Scientist: The target is a thioredoxin family protein from Chitinimonas: MTERVLLTLFGREYCGLCQQMREELHLLAPDLNLDVIWFDIDDDDAVEARYTEMVPVLTGLGDEVICFYHLDRYKLEAYLARQSLG

The starting nanobody, numbered sequentially, is: QVQLQESGGGLVQAGSSLRLACAATGSTSSIRLMGWYRQAPGKQRGMVAIISRRGNANYADSVKGRFTISRDNAKNTVYLQMNSLKPEDTATYYCHAFKFDFTDDGYTQDHYWGQGTQVTVSS

Predicted complex (target, then binder):
Amino acid sequence: MTERVLLTLFGREYCGLCQQMREELHLLAPDLNLDVIWFDIDDDDAVEARYTEMVPVLTGLGDEVICFYHLDRYKLEAYLARQSLG
Amino acid sequence: QVQLQESGGGLVQAGSSLRLACAATGSTSSIRLMGWYRQAPGKQRGMVAIISRRGNANYADSVKGRFTISRDNAKNTVYLQMNSLKPEDTATYYCHAFKFDFTDDGYTQDHYWGQGTQVTVSS
């Protein structure tokens, strides 16, 4: 079984940039071995308070933000490299 | 700190229905999202359906109109009603929970997974 890297994508359903990043990550997931969890921040007041002006925001474990607004492939791959060294 | 227990899988014929359940126990008060993912042999694990605490659901395109996710917040249990099953739905189905807690200086995020329940759909 291949170990997958777990990422969380926070966004809003009616946010074009959010859906674009979501689709980009979907296309990359097989090659980069990603599990991407989608979270609509409008569905939870606590999560919305954290990210309301940052979406789309892609996070790793804990509170580490990888990138926001636009997918940053360089930052994503740097994060992934740190996970593989573990 | 959160344990997820799936049930309801099995072997069925195409066109049949199944209902999966996943109960969360432990420190469940900050679970913000629950859902179902599936993995077939040789494929990556992918989202099937997710549901927020408020009951808003999101589905993979391949299951829209056939699967329905629901949630009982009092029981910390999520359900997946799977109708019109196809052989392509054959997979191990994993329950997932997302927990989000505030700390003094920020927050923590945690993801929890069940052990999986097998769904096999024969033609």

Colleague: Every structure and effect here is a prediction, with no binding measurements behind it.

Scientist: The first design makes two swaps in the binder's CDR3, F102I and T108Y. F102 rests on target A46, while T108 has no steady partner. What happens?

Colleague: The modelled interface improves, and this becomes the parent. I102 still rests on A46, Y108 makes no steady contact either, and a few hydrogen bonds elsewhere disappear. The contacts don't explain the gain, and neither swap can take sole credit.

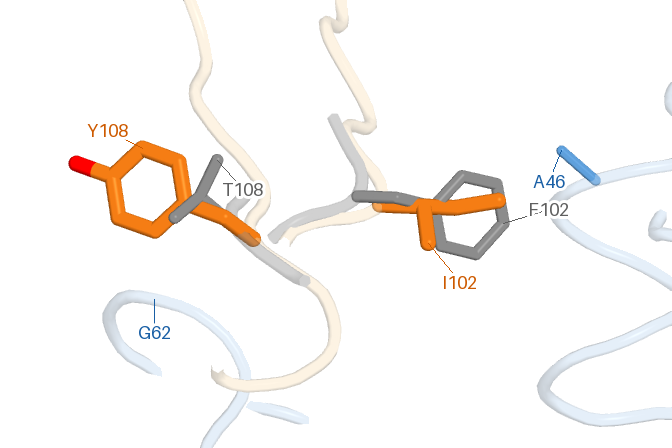
F102I and T108Y with target A46 and G62; old side chains are gray, new ones orange and target residues blue. The close-ups each come from a single predicted structure, whose polar contacts are dashed; only those that persist from model to model count as bonds in the text.

Scientist: What about L33P in CDR1 with H111L in CDR3? L33 lies against target F39. H111 touches target L6 and I37 and hydrogen-bonds to T8.

Colleague: That falls far behind in the prediction, with no reliable placement on the target. Proline may distort the backbone, and leucine cannot make histidine's hydrogen bond, but either could be responsible.

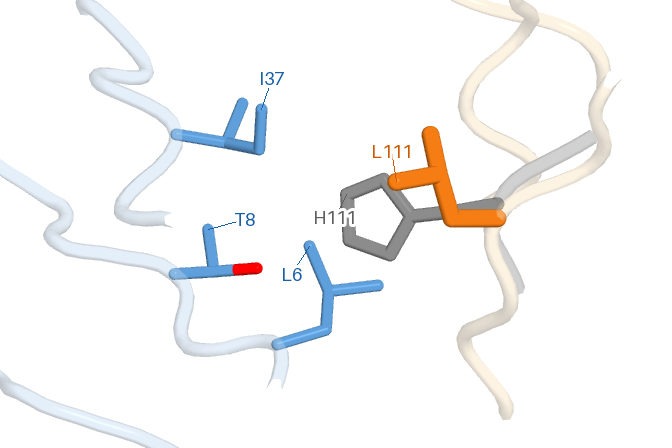
H111L with target L6, T8 and I37.

Scientist: In CDR2, N58 only grazes target E13 and R22. How does N58Q fare?

Colleague: It is predicted to bind much better and becomes the parent. Q58 lies against target W38 and hydrogen-bonds to its backbone. The extra methylene probably lets the amide reach the edge of that strand. Framework Q44 also gains hydrogen bonds to target T2, R4 and N33, so the benefit may extend beyond one site.

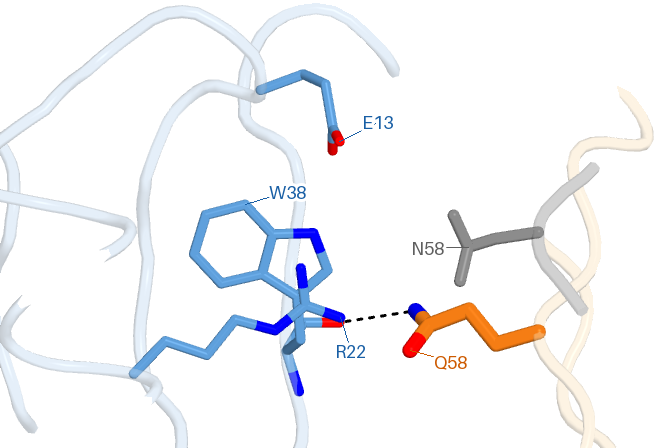
N58Q with target E13, R22 and W38.

Scientist: Take Y107T with Q109L in CDR3. Y107 leans on target R50. Q109 hydrogen-bonds to target T59 and the backbone of G60, touches G60 and L61, and pairs backbone to backbone with G62.

Colleague: The pair comes out ahead in the prediction and is carried forward. T107 still meets R50. L109 keeps the G62 pairing but trades the side-chain hydrogen bonds for contact with target T8 and F10. Covering that largely nonpolar patch may be worth more, though neither swap is seen alone.

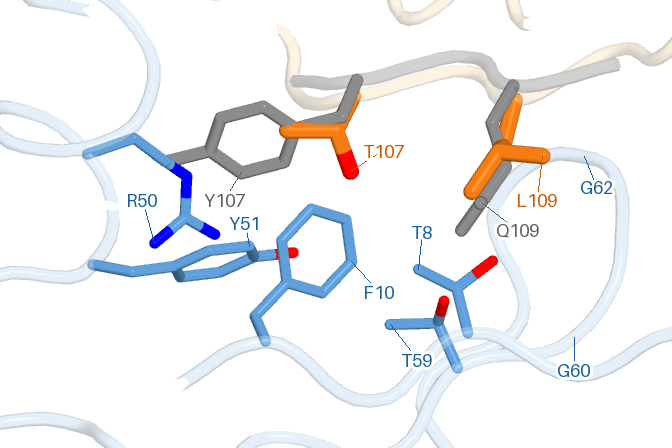
Q109L and Y107T with target T8, F10, R50, Y51, T59, G60 and G62.

Scientist: And R53Q in CDR2 with I102V? R53 hardly reaches target D44, while I102 now sits against target A46, V47 and R50.

Colleague: The modelled interface deteriorates sharply. Q53 stays marginal, and V102 has no steady contact. Valine may be too short to reach that helix, but the design also removes a positive charge near an acidic residue, so the cause is uncertain.

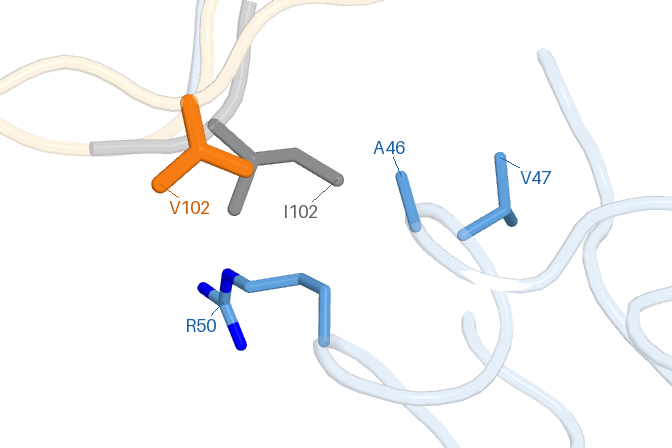
I102V with target A46, V47 and R50.

Scientist: What does H111L do alone? In this parent, H111 touches just target L6.

Colleague: It is expected to hurt badly. L111 touches target L6 and L61, but binder F98 loses its hold on target T8, F10 and F39. The branched side chain seems to disturb neighboring packing, a poor trade for an extra nonpolar contact.

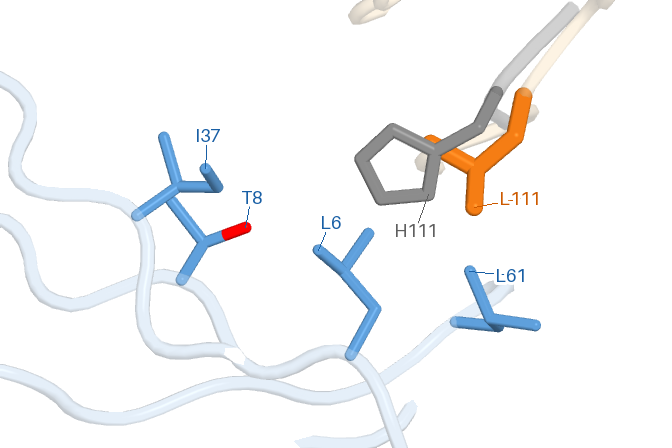
H111L with target L6, T8, I37 and L61.

Scientist: L33V shortens the binder residue that lies on target F39. Does that matter?

Colleague: Yes, it makes a far poorer predicted binder. V33 still touches F39, yet binder Q44 loses contact with target M1, T2 and N33. Perhaps the shorter side chain changes how the nanobody sits, though the local contact doesn't reveal why.

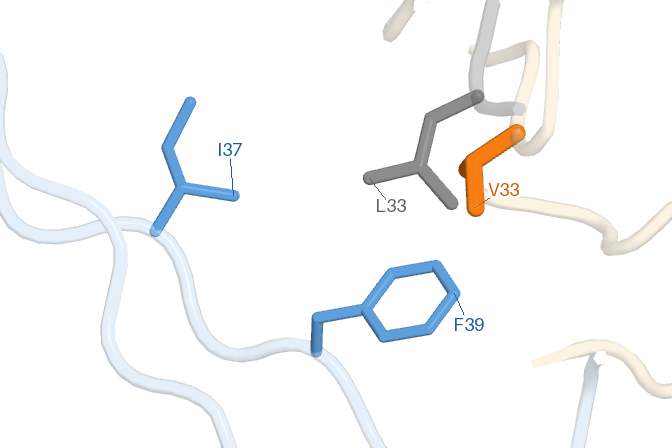
L33V with target I37 and F39.

Scientist: Consider N56S in CDR2 and F98I in CDR3. N56 touches and hydrogen-bonds to target D43, and F98 covers target T8, F10 and F39.

Colleague: The prediction is essentially unchanged, so the parent stays. S56 keeps the hydrogen bond, while I98 moves to target I37. One nonpolar contact may be standing in for another.

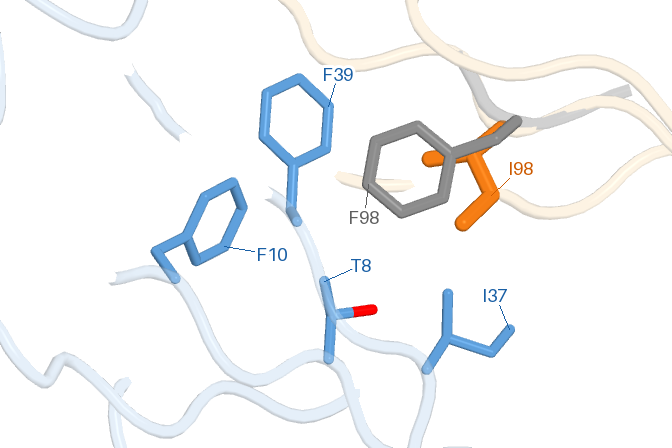
F98I with target T8, F10, I37 and F39.

Scientist: Binder T107 rests against target R50. What comes of T107Q?

Colleague: It finishes level in the prediction and isn't kept. Q107 hydrogen-bonds to target R50 and Y51, but such bonds may gain little over those the same groups make with water.

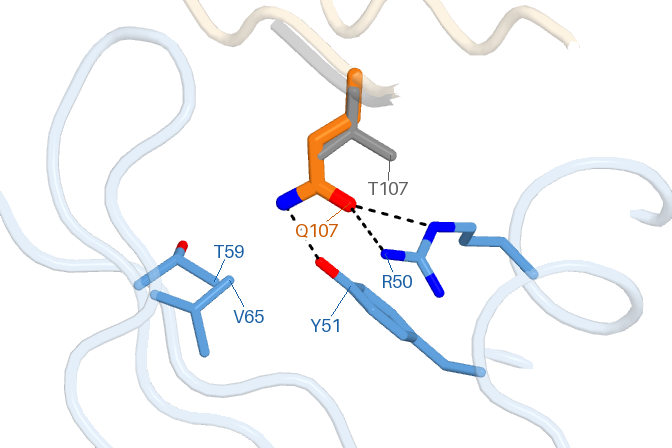
T107Q with target R50, Y51, T59 and V65.

Scientist: How about S52A with R53K in CDR2? S52 hydrogen-bonds to target D43, and R53 only brushes target D44.

Colleague: The modelled interface holds steady, and the parent is retained. A52 touches D43 without the hydrogen bond, and K53 brushes D44 as arginine did. The serine hydroxyl looks dispensable here, and lysine preserves the positive charge.

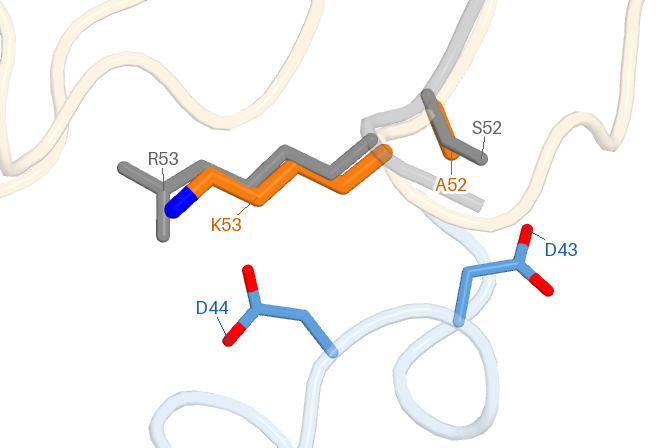
S52A and R53K with target D43 and D44.

Scientist: Binder Q58 lies on target W38 and hydrogen-bonds to its backbone. What if the swap is Q58W?

Colleague: That is predicted to bind much worse. W58 loses both interactions and only skims target D43. The bulky indole probably cannot fit where the slim, flexible amide does.

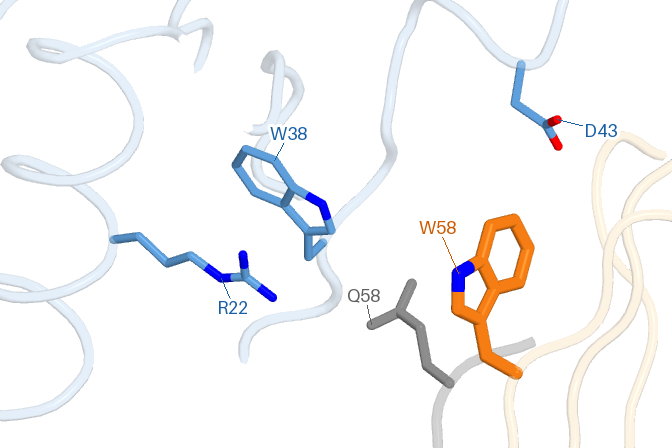
Q58W with target R22, W38 and D43.

Scientist: Take N56H with F98L. Again, N56 hydrogen-bonds to target D43, and F98 covers target T8, F10 and F39.

Colleague: Predicted binding is about the same, so neither swap is adopted. H56 keeps the contact and hydrogen bond with D43, and L98 shifts to target I37, as isoleucine did. Both positions seem to tolerate some change in shape if their polar or nonpolar character stays.

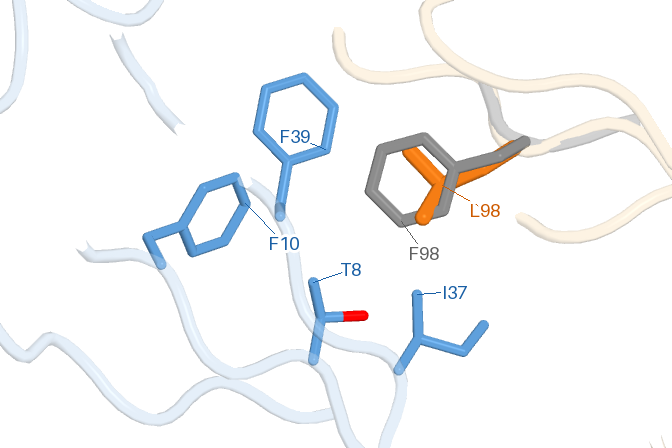
F98L with target T8, F10, I37 and F39.

Scientist: In CDR1, R32 lies against target F39 and V47 and forms a salt bridge with D44. What does R32E do?

Colleague: The modelled interface deteriorates severely. E32 still touches F39, but it puts a negative charge beside D44. Turning attraction into repulsion is the likely cause.

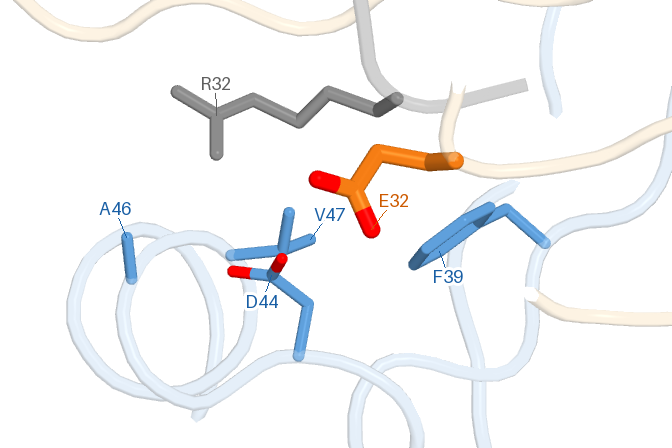
R32E with target F39, D44, A46 and V47.

Scientist: And F98D, replacing the binder's ring over target T8, F10 and F39?

Colleague: It comes out far behind in the prediction. D98 leaves those residues and scarcely reaches target I37. Unlike leucine or isoleucine, aspartate offers little nonpolar surface, and its charge is probably costly to bury.

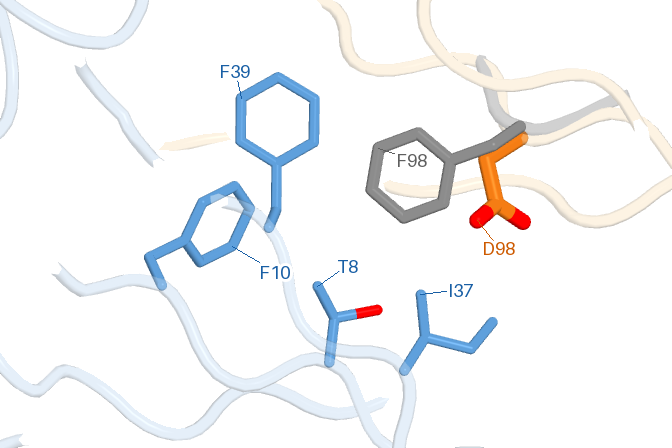
F98D with target T8, F10, I37 and F39.

Scientist: R53A trims a binder side chain that has only fleeting contact with target D44. What is the effect?

Colleague: It is expected to hurt a great deal. A53 has no steady contact, and binder S52 loses its hydrogen bond to target D43, although the S52A design does without that bond. Charge is a more plausible explanation: the lysine design holds level beside these acidic residues, while the glutamine and alanine designs fall behind.

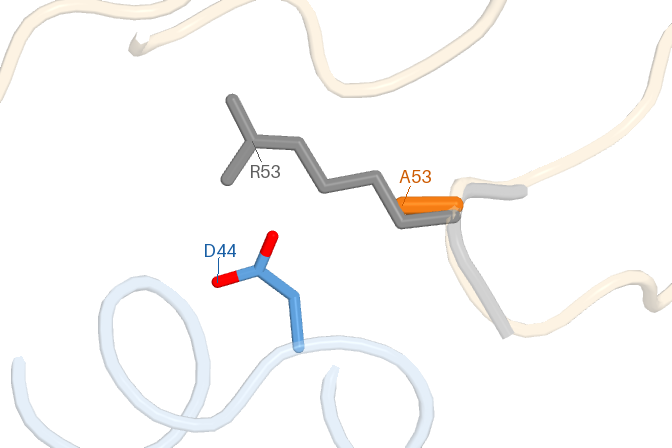
R53A with target D44.

Scientist: F98Y and F100Y add two hydroxyls to CDR3. F98 covers target T8, F10 and F39, and F100 meets target F10, V47 and Y51. How does that go?

Colleague: The result is a poorer predicted binder. Y98 hydrogen-bonds to target T8, and Y100 to target R50, Y51 and D63. However, binder L109 loses F10 and its backbone pairing with G62. Accommodating the hydroxyls may displace the loop, though the two effects can't be separated.

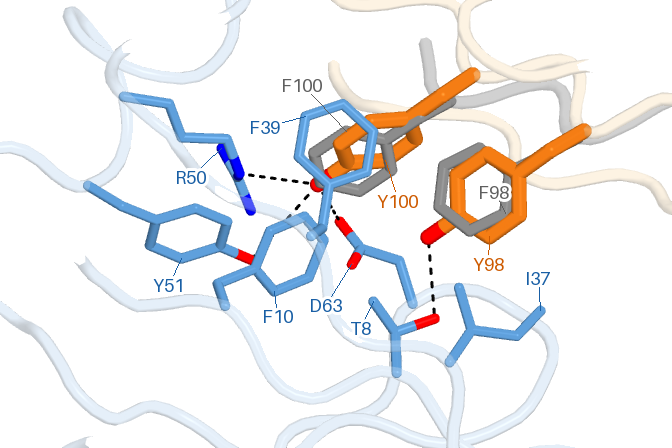
F100Y and F98Y with target T8, F10, I37, F39, R50, Y51 and D63.

Scientist: What about L33I with Y108F? L33 lies on target F39, and Y108 now touches target G62.

Colleague: The prediction hardly moves, so the parent stands. I33 and F108 keep the same partners. Isoleucine retains leucine's bulk, unlike valine, and the tyrosine hydroxyl appears unnecessary.

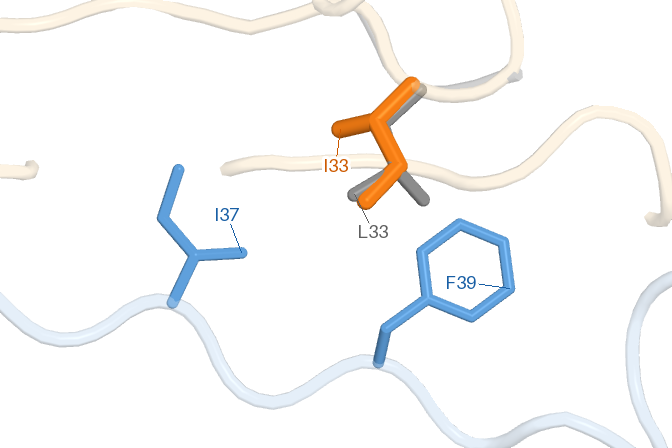
L33I with target I37 and F39.

Scientist: Which design is best overall?

Colleague: The one carrying N58Q, F102I, Y107T, T108Y and Q109L. It is predicted to bind far better than the start, with a confidently modelled interface: QVQLQESGGGLVQAGSSLRLACAATGSTSSIRLMGWYRQAPGKQRGMVAIISRRGNAQYADSVKGRFTISRDNAKNTVYLQMNSLKPEDTATYYCHAFKFDITDDGTYLDHYWGQGTQVTVSS

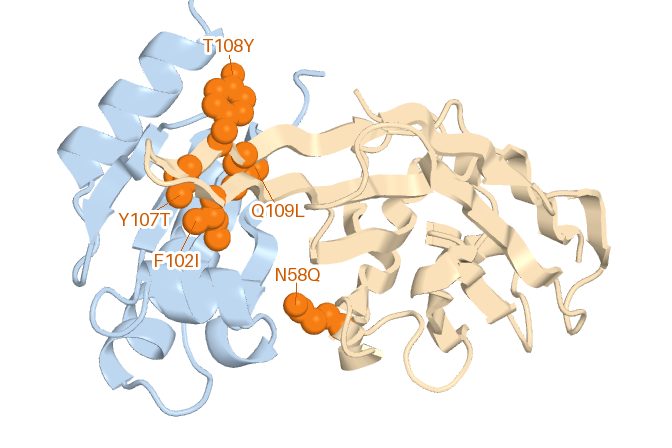
The final complex, with the target pale blue, the binder pale orange and side chains that differ from the start as orange spheres.

Scientist: So what does this target want from a binder?

Colleague: The predictions favor nonpolar cover for the target's strands around T8, F10 and F39, supplied by binder L33, F98 and L109, with backbone pairing between L109 and target G62. Position 33 seems to need leucine's bulk, while 98 accepts phenylalanine, leucine or isoleucine. Binder F100 and I102 extend that cover onto the helix around target V47.

Beside the target's acidic D42 to D45 stretch, they favor positive charge: arginine at binder 32 and arginine or lysine at 53, with R54 forming a salt bridge to D45. Binder 56 takes various hydrogen-bond donors for target D43. Glutamine at 58 suits the backbone of target W38, and histidine is preferred to leucine at 111.

They disfavor negative charge at binder 32 or 98, valine at 33, alanine at 53, tryptophan at 58, and tyrosines at 98 and 100 together. Extra hydrogen bonds alone bring no reliable predicted gain, particularly when existing packing is lost.